Side-chain swaps in a nanobody modelled against a HicB-like antitoxin

The target was a HicB-like antitoxin domain-containing protein from Bacteroidota.

Target sequence: MTITAIIEQGEDGWLVGQLKEFPAVIDQGKTVEELKQNLLAGLQFYLEVQADLTTQEYAGRTYTQESLVA

Starting nanobody (numbered sequentially, without an antibody scheme): QVKLEESGGGLVQAGGSLRLSCAASGRDFSDFNAGWFRQTPGKERELVAAIERAGFDTHYADSVKGRFTISRDNAKSTVYLQMNSLKPEDTAVYYCAAVNGAENKRYWGPGTQVTVSS

The two are predicted to dock like this:
Amino acid sequence: MTITAIIEQGEDGWLVGQLKEFPAVIDQGKTVEELKQNLLAGLQFYLEVQADLTTQEYAGRTYTQESLVA
Amino acid sequence: QVKLEESGGGLVQAGGSLRLSCAASGRDFSDFNAGWFRQTPGKERELVAAIERAGFDTHYADSVKGRFTISRDNAKSTVYLQMNSLKPEDTAVYYCAAVNGAENKRYWGPGTQVTVSS
């Protein structure tokens, strides 16, 4: 289970990255480590938003939830 | 702890515009993802728009896409919601929310009322 950052040189010393497995997740950083942290935080944000939108589809309906470990 | 306070709500006629502001204090707001939620009586709070902590990604509920725009100014510790082409069904209490990805807690403002008359 690997998530891959595709990284390019940007302007003014910035690095720009995009997740290969989640192409909508894009961020920047001054170092590779900063960029990796920003991309992971961006992935978490993306997943939180998608979870909220999915749950909103079930408003007023009867359902259960079970957690899965990836 | 972060404290959130919304402003800019009010009464507006259908087709009009409002701009909501959410001011944050207490912590560096640039560490937080932010969003606007709304709630009508008897219904659950629903996500309207969300924005990533640095402002790179935005997301919208389908019901507001193309009409509402979320933005942020981290230098002012503020998140905005520009609401255009307002409809009576947009009437709700609008809440600002903030989430730090490292924490398992969502912070809320007290809300601001938006009323759209036909």

All structures and binding outcomes here were computed, and no measured affinities support them.

Mutant 1. Asparagine in place of His59, in the binder's CDR2, was predicted to make little difference. Neither this mutant nor the starting sequence could be placed reliably on the target, so no contacts could be compared. The starting sequence remained the working design.

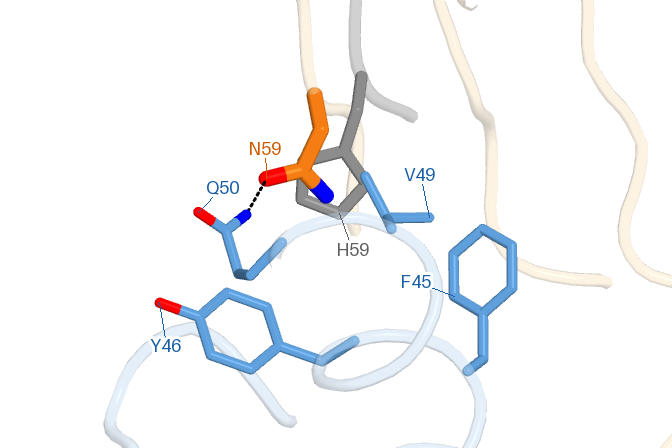
Asparagine in place of binder His59 near target Phe45, Tyr46, Val49 and Gln50, with the old side chain gray, the new one orange and the target's residues blue. These views use one predicted model apiece and draw its polar contacts as dashes; the text counts only contacts that most of the models share.

Mutant 2. Leucines in place of Ala50 and Ile51, both in CDR2, scored below the working design. The binding mode was still uncertain, leaving no structural explanation, and neither swap was kept.

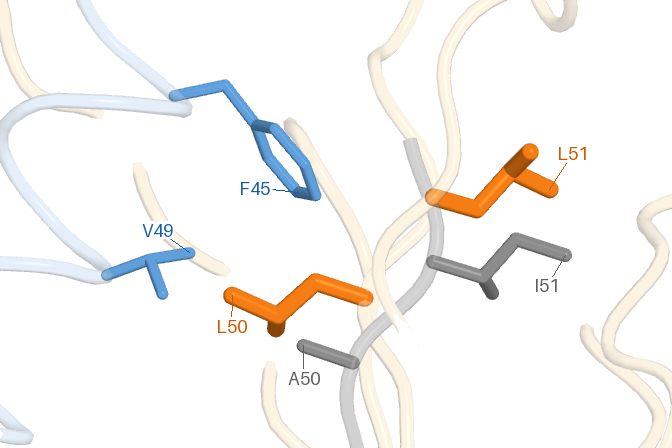
Leucines in place of binder Ala50 and Ile51, with target Phe45 and Val49.

Mutant 3. Proline in place of Ile51, with asparagine in place of Arg53, was expected to hurt. Proline restricts the backbone and asparagine removes a positive charge, but without a dependable model of the complex neither could be blamed. Both were dropped.

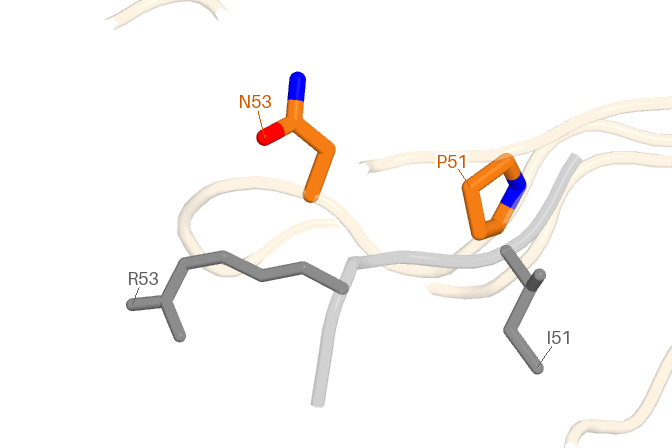
Proline and asparagine in place of binder Ile51 and Arg53, with the old binder overlaid on the new pose and no target residue near enough to draw.

Mutant 4. For tyrosine in place of Glu52 and glycine in place of Arg53, the predicted effect was negative. This CDR2 pair also failed to settle the nanobody on the target and was set aside.

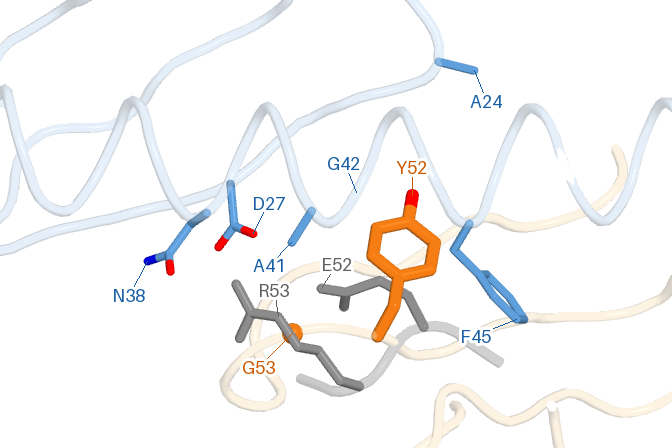
Tyrosine and glycine in place of binder Glu52 and Arg53, with target Ala24, Asp27, Asn38, Ala41, Gly42 and Phe45.

Mutant 5. Histidine in place of Asn33, in CDR1, was predicted to boost binding. The complex now took on a well-defined arrangement, with His33 against Phe45 on a target helix. The flat imidazole ring probably offered that aromatic side chain a better partner than a small amide had. This became the working design.

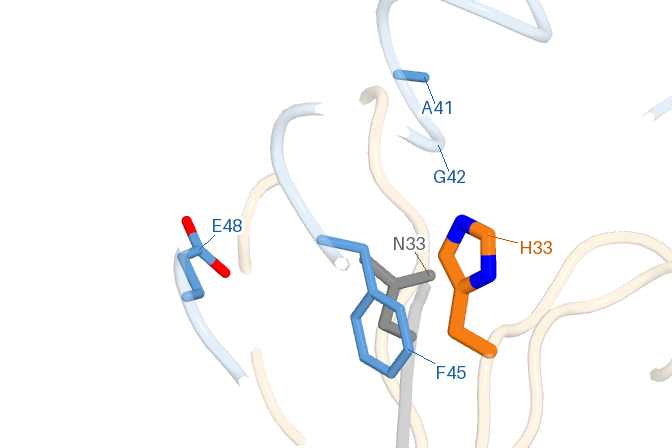
Histidine in place of binder Asn33, with target Ala41, Gly42, Phe45 and Glu48.

Mutant 6. Leucine in place of Ala54, in CDR2, scored far above the working design. Alanine had only grazed target Asp27, whereas leucine lay against both Asp27 and Gln28 on a target strand. Those residues are polar, but their backbone and side-chain carbons can support a nonpolar neighbor, and the longer side chain plausibly covered them better. Leu54 was carried forward, although contacts from binder Ala50 to target Phe45 and from binder Asp57 to target Ala24 were lost.

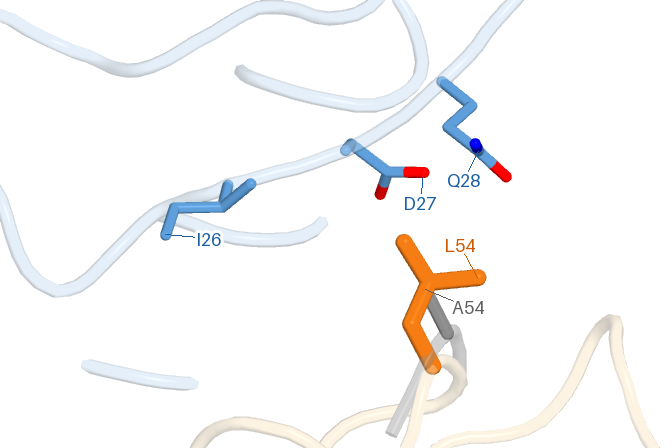
Leucine in place of binder Ala54, with target Ile26, Asp27 and Gln28.

Mutant 7. Phenylalanine in place of His33 was computed to be strongly unfavorable. The new ring kept the contact with target Phe45 and added Ala41 and Gly42, so the contacts alone did not explain the loss. A larger, wholly nonpolar ring may have fitted poorly so close to the helix. His33 stayed.

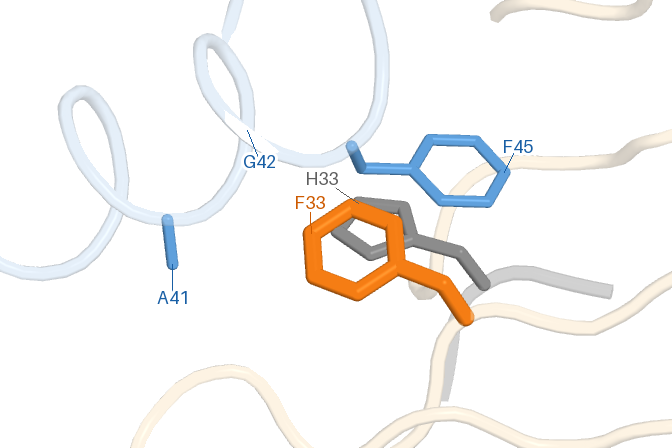
Phenylalanine in place of binder His33, with target Ala41, Gly42 and Phe45.

Mutant 8. Phenylalanine in place of Leu54 was predicted to diminish binding. It touched the same target residues, Asp27 and Gln28, suggesting that a rigid ring matched this surface less well than a branched aliphatic chain. Leucine was retained.

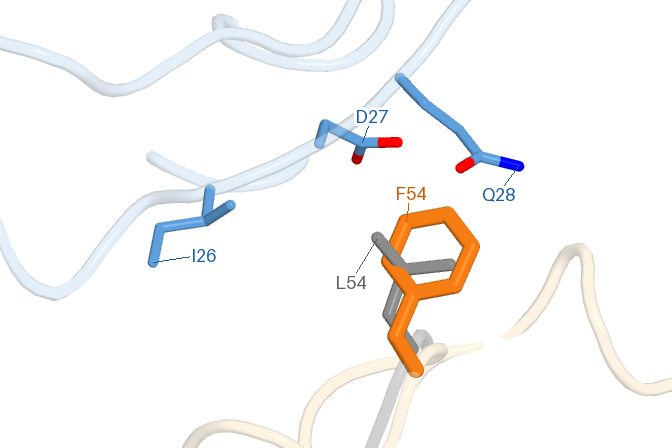
Phenylalanine in place of binder Leu54, with target Ile26, Asp27 and Gln28.

Mutant 9. With tyrosine in place of Leu54, the predicted effect was strongly negative. Leucine's packing against target Asp27 and Gln28 gave way to a complex with no reliable arrangement. The hydroxyl may have worsened an already awkward aromatic fit, and the swap was rejected.

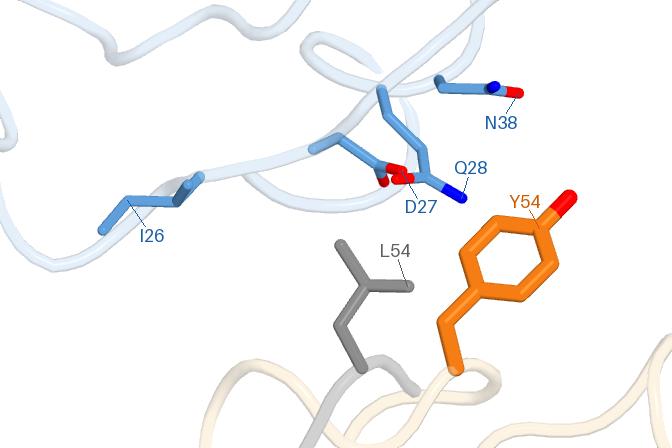
Tyrosine in place of binder Leu54, with target Ile26, Asp27, Gln28 and Asn38.

Mutant 10. Phenylalanine in place of Glu52, together with methionine in place of His59, was expected to help. Glu52 had touched only target Phe45, whereas Phe52 bridged Ala24 and Val25 in a target loop and Phe45 and Tyr46 on the helix, a largely nonpolar patch ill suited to a carboxylate. Met59 kept histidine's packing against target Tyr46 and Val49 and exchanged a hydrogen bond to Gln50 for packing. Binder Ala50 and Asp57 also regained their earlier contacts. This comparison could not divide the credit, and both swaps entered the working design.

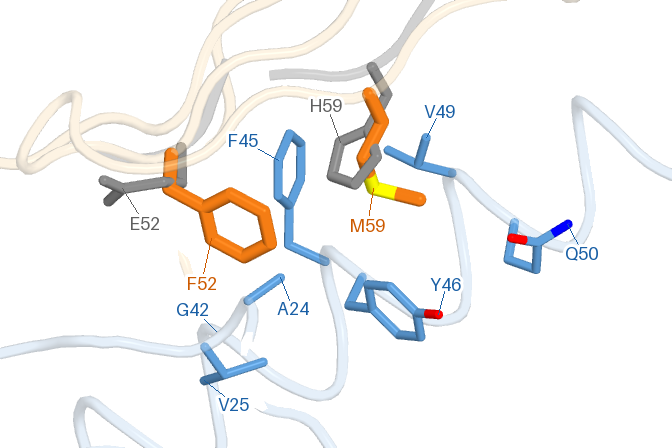
Phenylalanine and methionine in place of binder Glu52 and His59, with target Ala24, Val25, Gly42, Phe45, Tyr46, Val49 and Gln50.

Mutant 11. Histidine in place of Met59, with tyrosine in place of Asn104 in CDR3, scored far below the working design. His59 lacked methionine's contact with target Gln50, and Tyr104 replaced a hydrogen bond to target Gln44 with packing on Ala41 and Gln44. A backbone hydrogen bond appeared between binder Leu47 and target Asp52, but binder Phe52 left target Ala24 and Val25. Either swap could have contributed, and neither was kept.

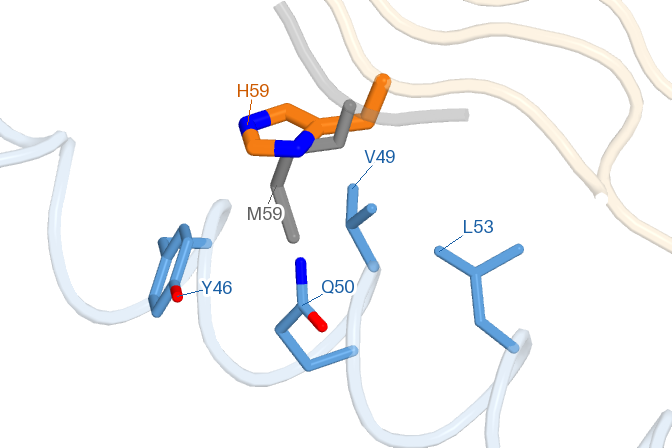
Histidine in place of binder Met59, with target Tyr46, Val49, Gln50 and Leu53.

Mutant 12. Serine in place of Asp57, in CDR2, was computed to be favorable. Aspartate had simply rested against target Ala24, while serine kept that contact and added a hydrogen bond to the Ala24 backbone. A small, neutral hydroxyl can donate such a bond, which a charged carboxylate cannot, and this probably accounted for the gain. Ser57 joined the working design.

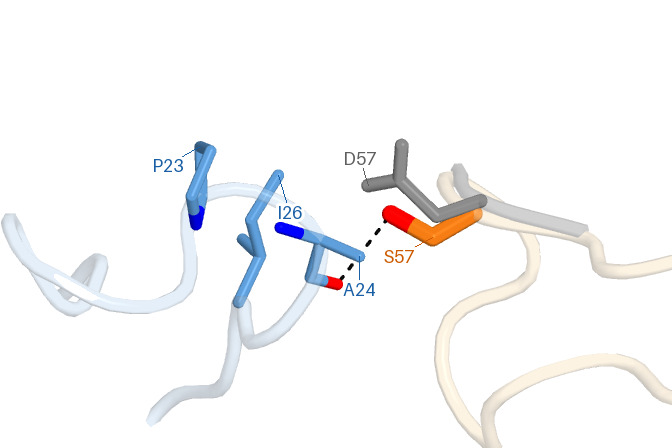
Serine in place of binder Asp57, with target Pro23, Ala24 and Ile26.

Mutant 13. Asparagine in place of Phe52 was predicted to diminish binding sharply. A hydrogen bond to the backbone of target Ile26 replaced the ring's packing against Ala24, Val25, Gly42, Phe45 and Tyr46. Binder Phe56, Ser57 and Met59 also lost packing against target Ile26, Ala24 and Gln50, respectively. One polar bond apparently could not replace a broad nonpolar contact that supported its neighbors, and Phe52 stayed.

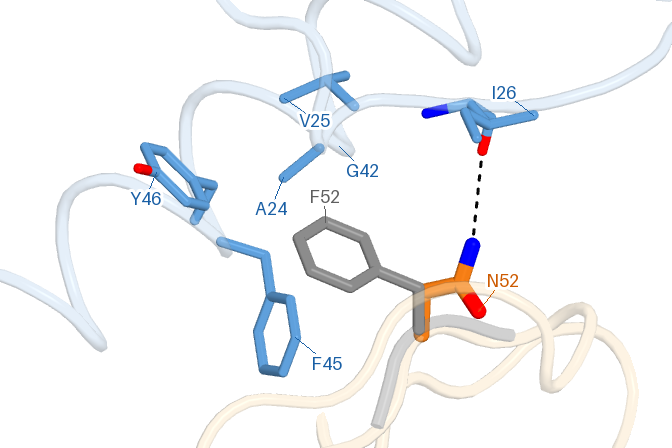
Asparagine in place of binder Phe52, with target Ala24, Val25, Ile26, Gly42, Phe45 and Tyr46.

Mutant 14. Tyrosine in place of Phe52, with glycine in place of Ser57, was expected to hurt considerably. Tyr52 reached only target Gly42 and Phe45, and Gly57 made no lasting contact, so neither held the target loop. Binder Met59 gained target Phe45 but lost Gln50. Release of the loop was a plausible cause, though the swaps could not be judged separately. Both were discarded.

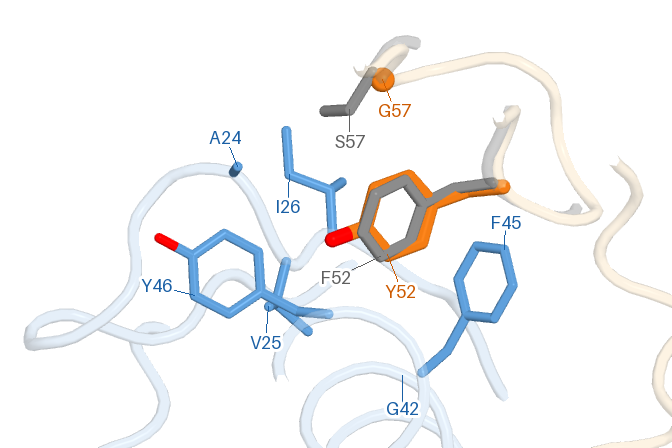
Tyrosine and glycine in place of binder Phe52 and Ser57, with target Ala24, Val25, Ile26, Gly42, Phe45 and Tyr46.

Mutant 15. Leucine in place of Ala50 had a large negative predicted effect. Alanine had fitted against target Phe45 and Val49, but leucine touched only Phe45. Binder Leu47 lost its packing on target Val49 and Asp52, and binder Phe52 lost target Ala24, although binder Met59 gained target Leu53. The extra bulk probably wedged the surfaces apart, and Ala50 was retained.

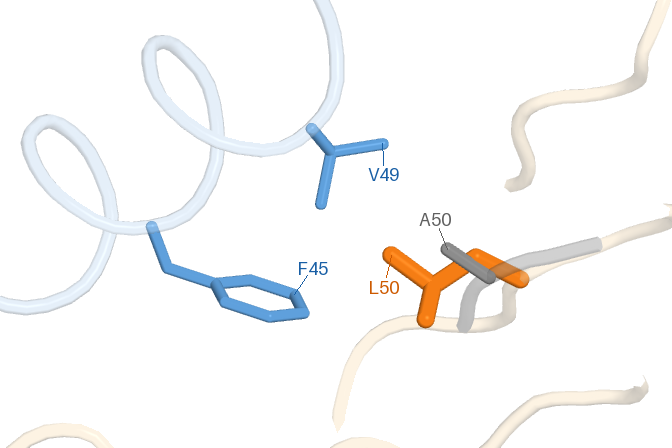
Leucine in place of binder Ala50, with target Phe45 and Val49.

Mutant 16. Methionine in place of Phe52 and histidine in place of Met59 together scored below the working design. Met52 kept target Val25, Gly42 and Phe45 but missed Ala24 and Tyr46, while His59 missed target Gln50. Both positions thus covered less of the target, and the pair was not adopted.

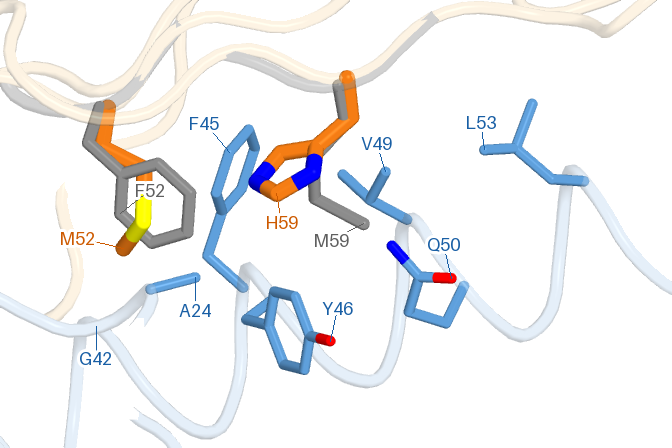
Methionine and histidine in place of binder Phe52 and Met59, with target Ala24, Gly42, Phe45, Tyr46, Val49, Gln50 and Leu53.

Mutant 17. Proline in place of Leu54 was computed to be highly unfavorable. It only brushed target Ile26 and Asp27, where leucine had packed against Asp27 and Gln28. Binder Phe52 also lost target Ala24, Val25 and Gly42, while a backbone hydrogen bond formed between binder Leu47 and target Asp52. Proline's short reach and constrained backbone may have displaced CDR2. Leu54 stayed.

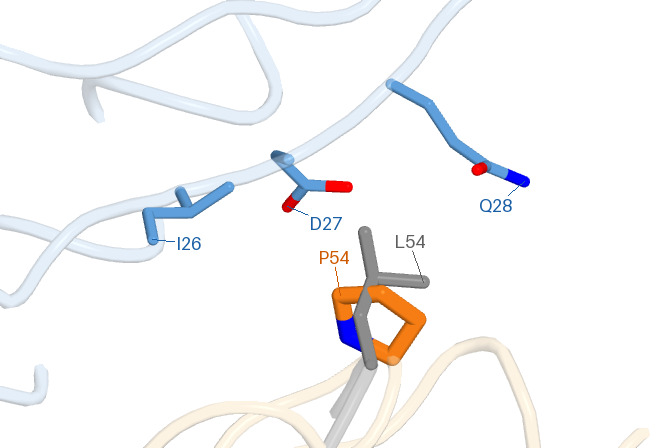
Proline in place of binder Leu54, with target Ile26, Asp27 and Gln28.

Mutant 18. Histidine in place of Met59, made alone, was expected to hurt. It kept target Tyr46 and Val49 but lost Gln50, and binder Phe52 slipped from target Ala24. Flexible, nonpolar methionine seemed to follow the helix surface better, and it was retained. This swap alone might also have explained the decline in mutant 16, leaving the cost of Met52 uncertain.

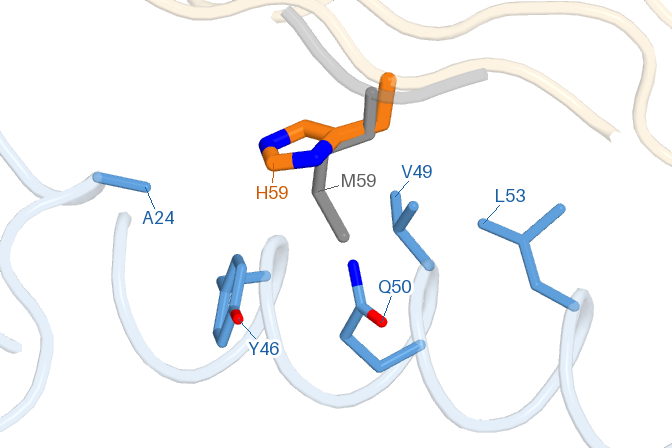
Histidine in place of binder Met59, with target Ala24, Tyr46, Val49, Gln50 and Leu53.

The best design overall was mutant 12, which carried His33, Phe52, Leu54, Ser57 and Met59. It scored far above the starting nanobody and had a confidently predicted interface.

Final sequence: QVKLEESGGGLVQAGGSLRLSCAASGRDFSDFHAGWFRQTPGKERELVAAIFRLGFSTMYADSVKGRFTISRDNAKSTVYLQMNSLKPEDTAVYYCAAVNGAENKRYWGPGTQVTVSS

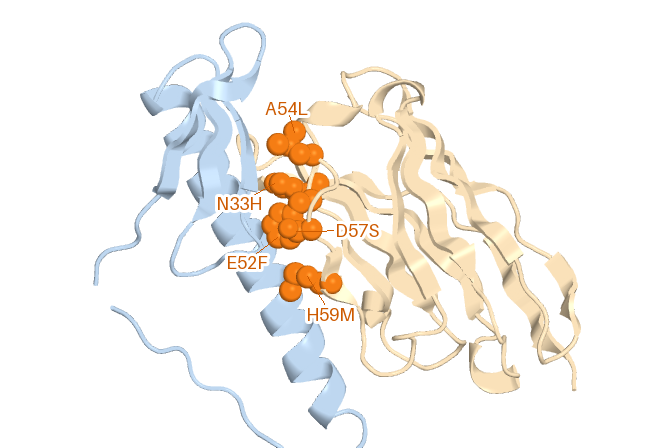
The whole final complex, with the target pale blue, the binder pale orange and the side chains that differ from the start as orange spheres.

Against this target, the predictions favored a binder that covered the helical face around Phase45 while holding the neighboring loop and strand, Ala24 to Gln28, mainly through CDR2. On the binder, they favored histidine at 33 and a small alanine at 50 against target Phe45, a nonpolar phenylalanine ring at 52 between helix and loop, aliphatic leucine at 54 on the strand, a small hydrogen-bond donor at 57 for the target Ala24 backbone, and methionine at 59 along the helix.

Unchanged residues completed the modelled interface, though none of these was tested singly. Binder Arg53 and Arg106 formed salt bridges with target Asp27 and Glu48, and binder Asn104 hydrogen-bonded to target Gln44. Binder Phe56 and Val99 lay against target Ile26 and Phe45, and framework Glu46 and Leu47 met the helical stretch from target Val49 to Gln56. Binder Asp62 sat near target Glu57, a possible repulsion left unexamined.

The predictions disfavored phenylalanine at binder position 33, added bulk at 50, a small polar residue at 52, aromatic rings or proline at 54, and a return to aspartate at 57 or histidine at 59. Side chains that fitted their site and preserved their neighbors' packing were generally favored over those that merely added size or a new contact.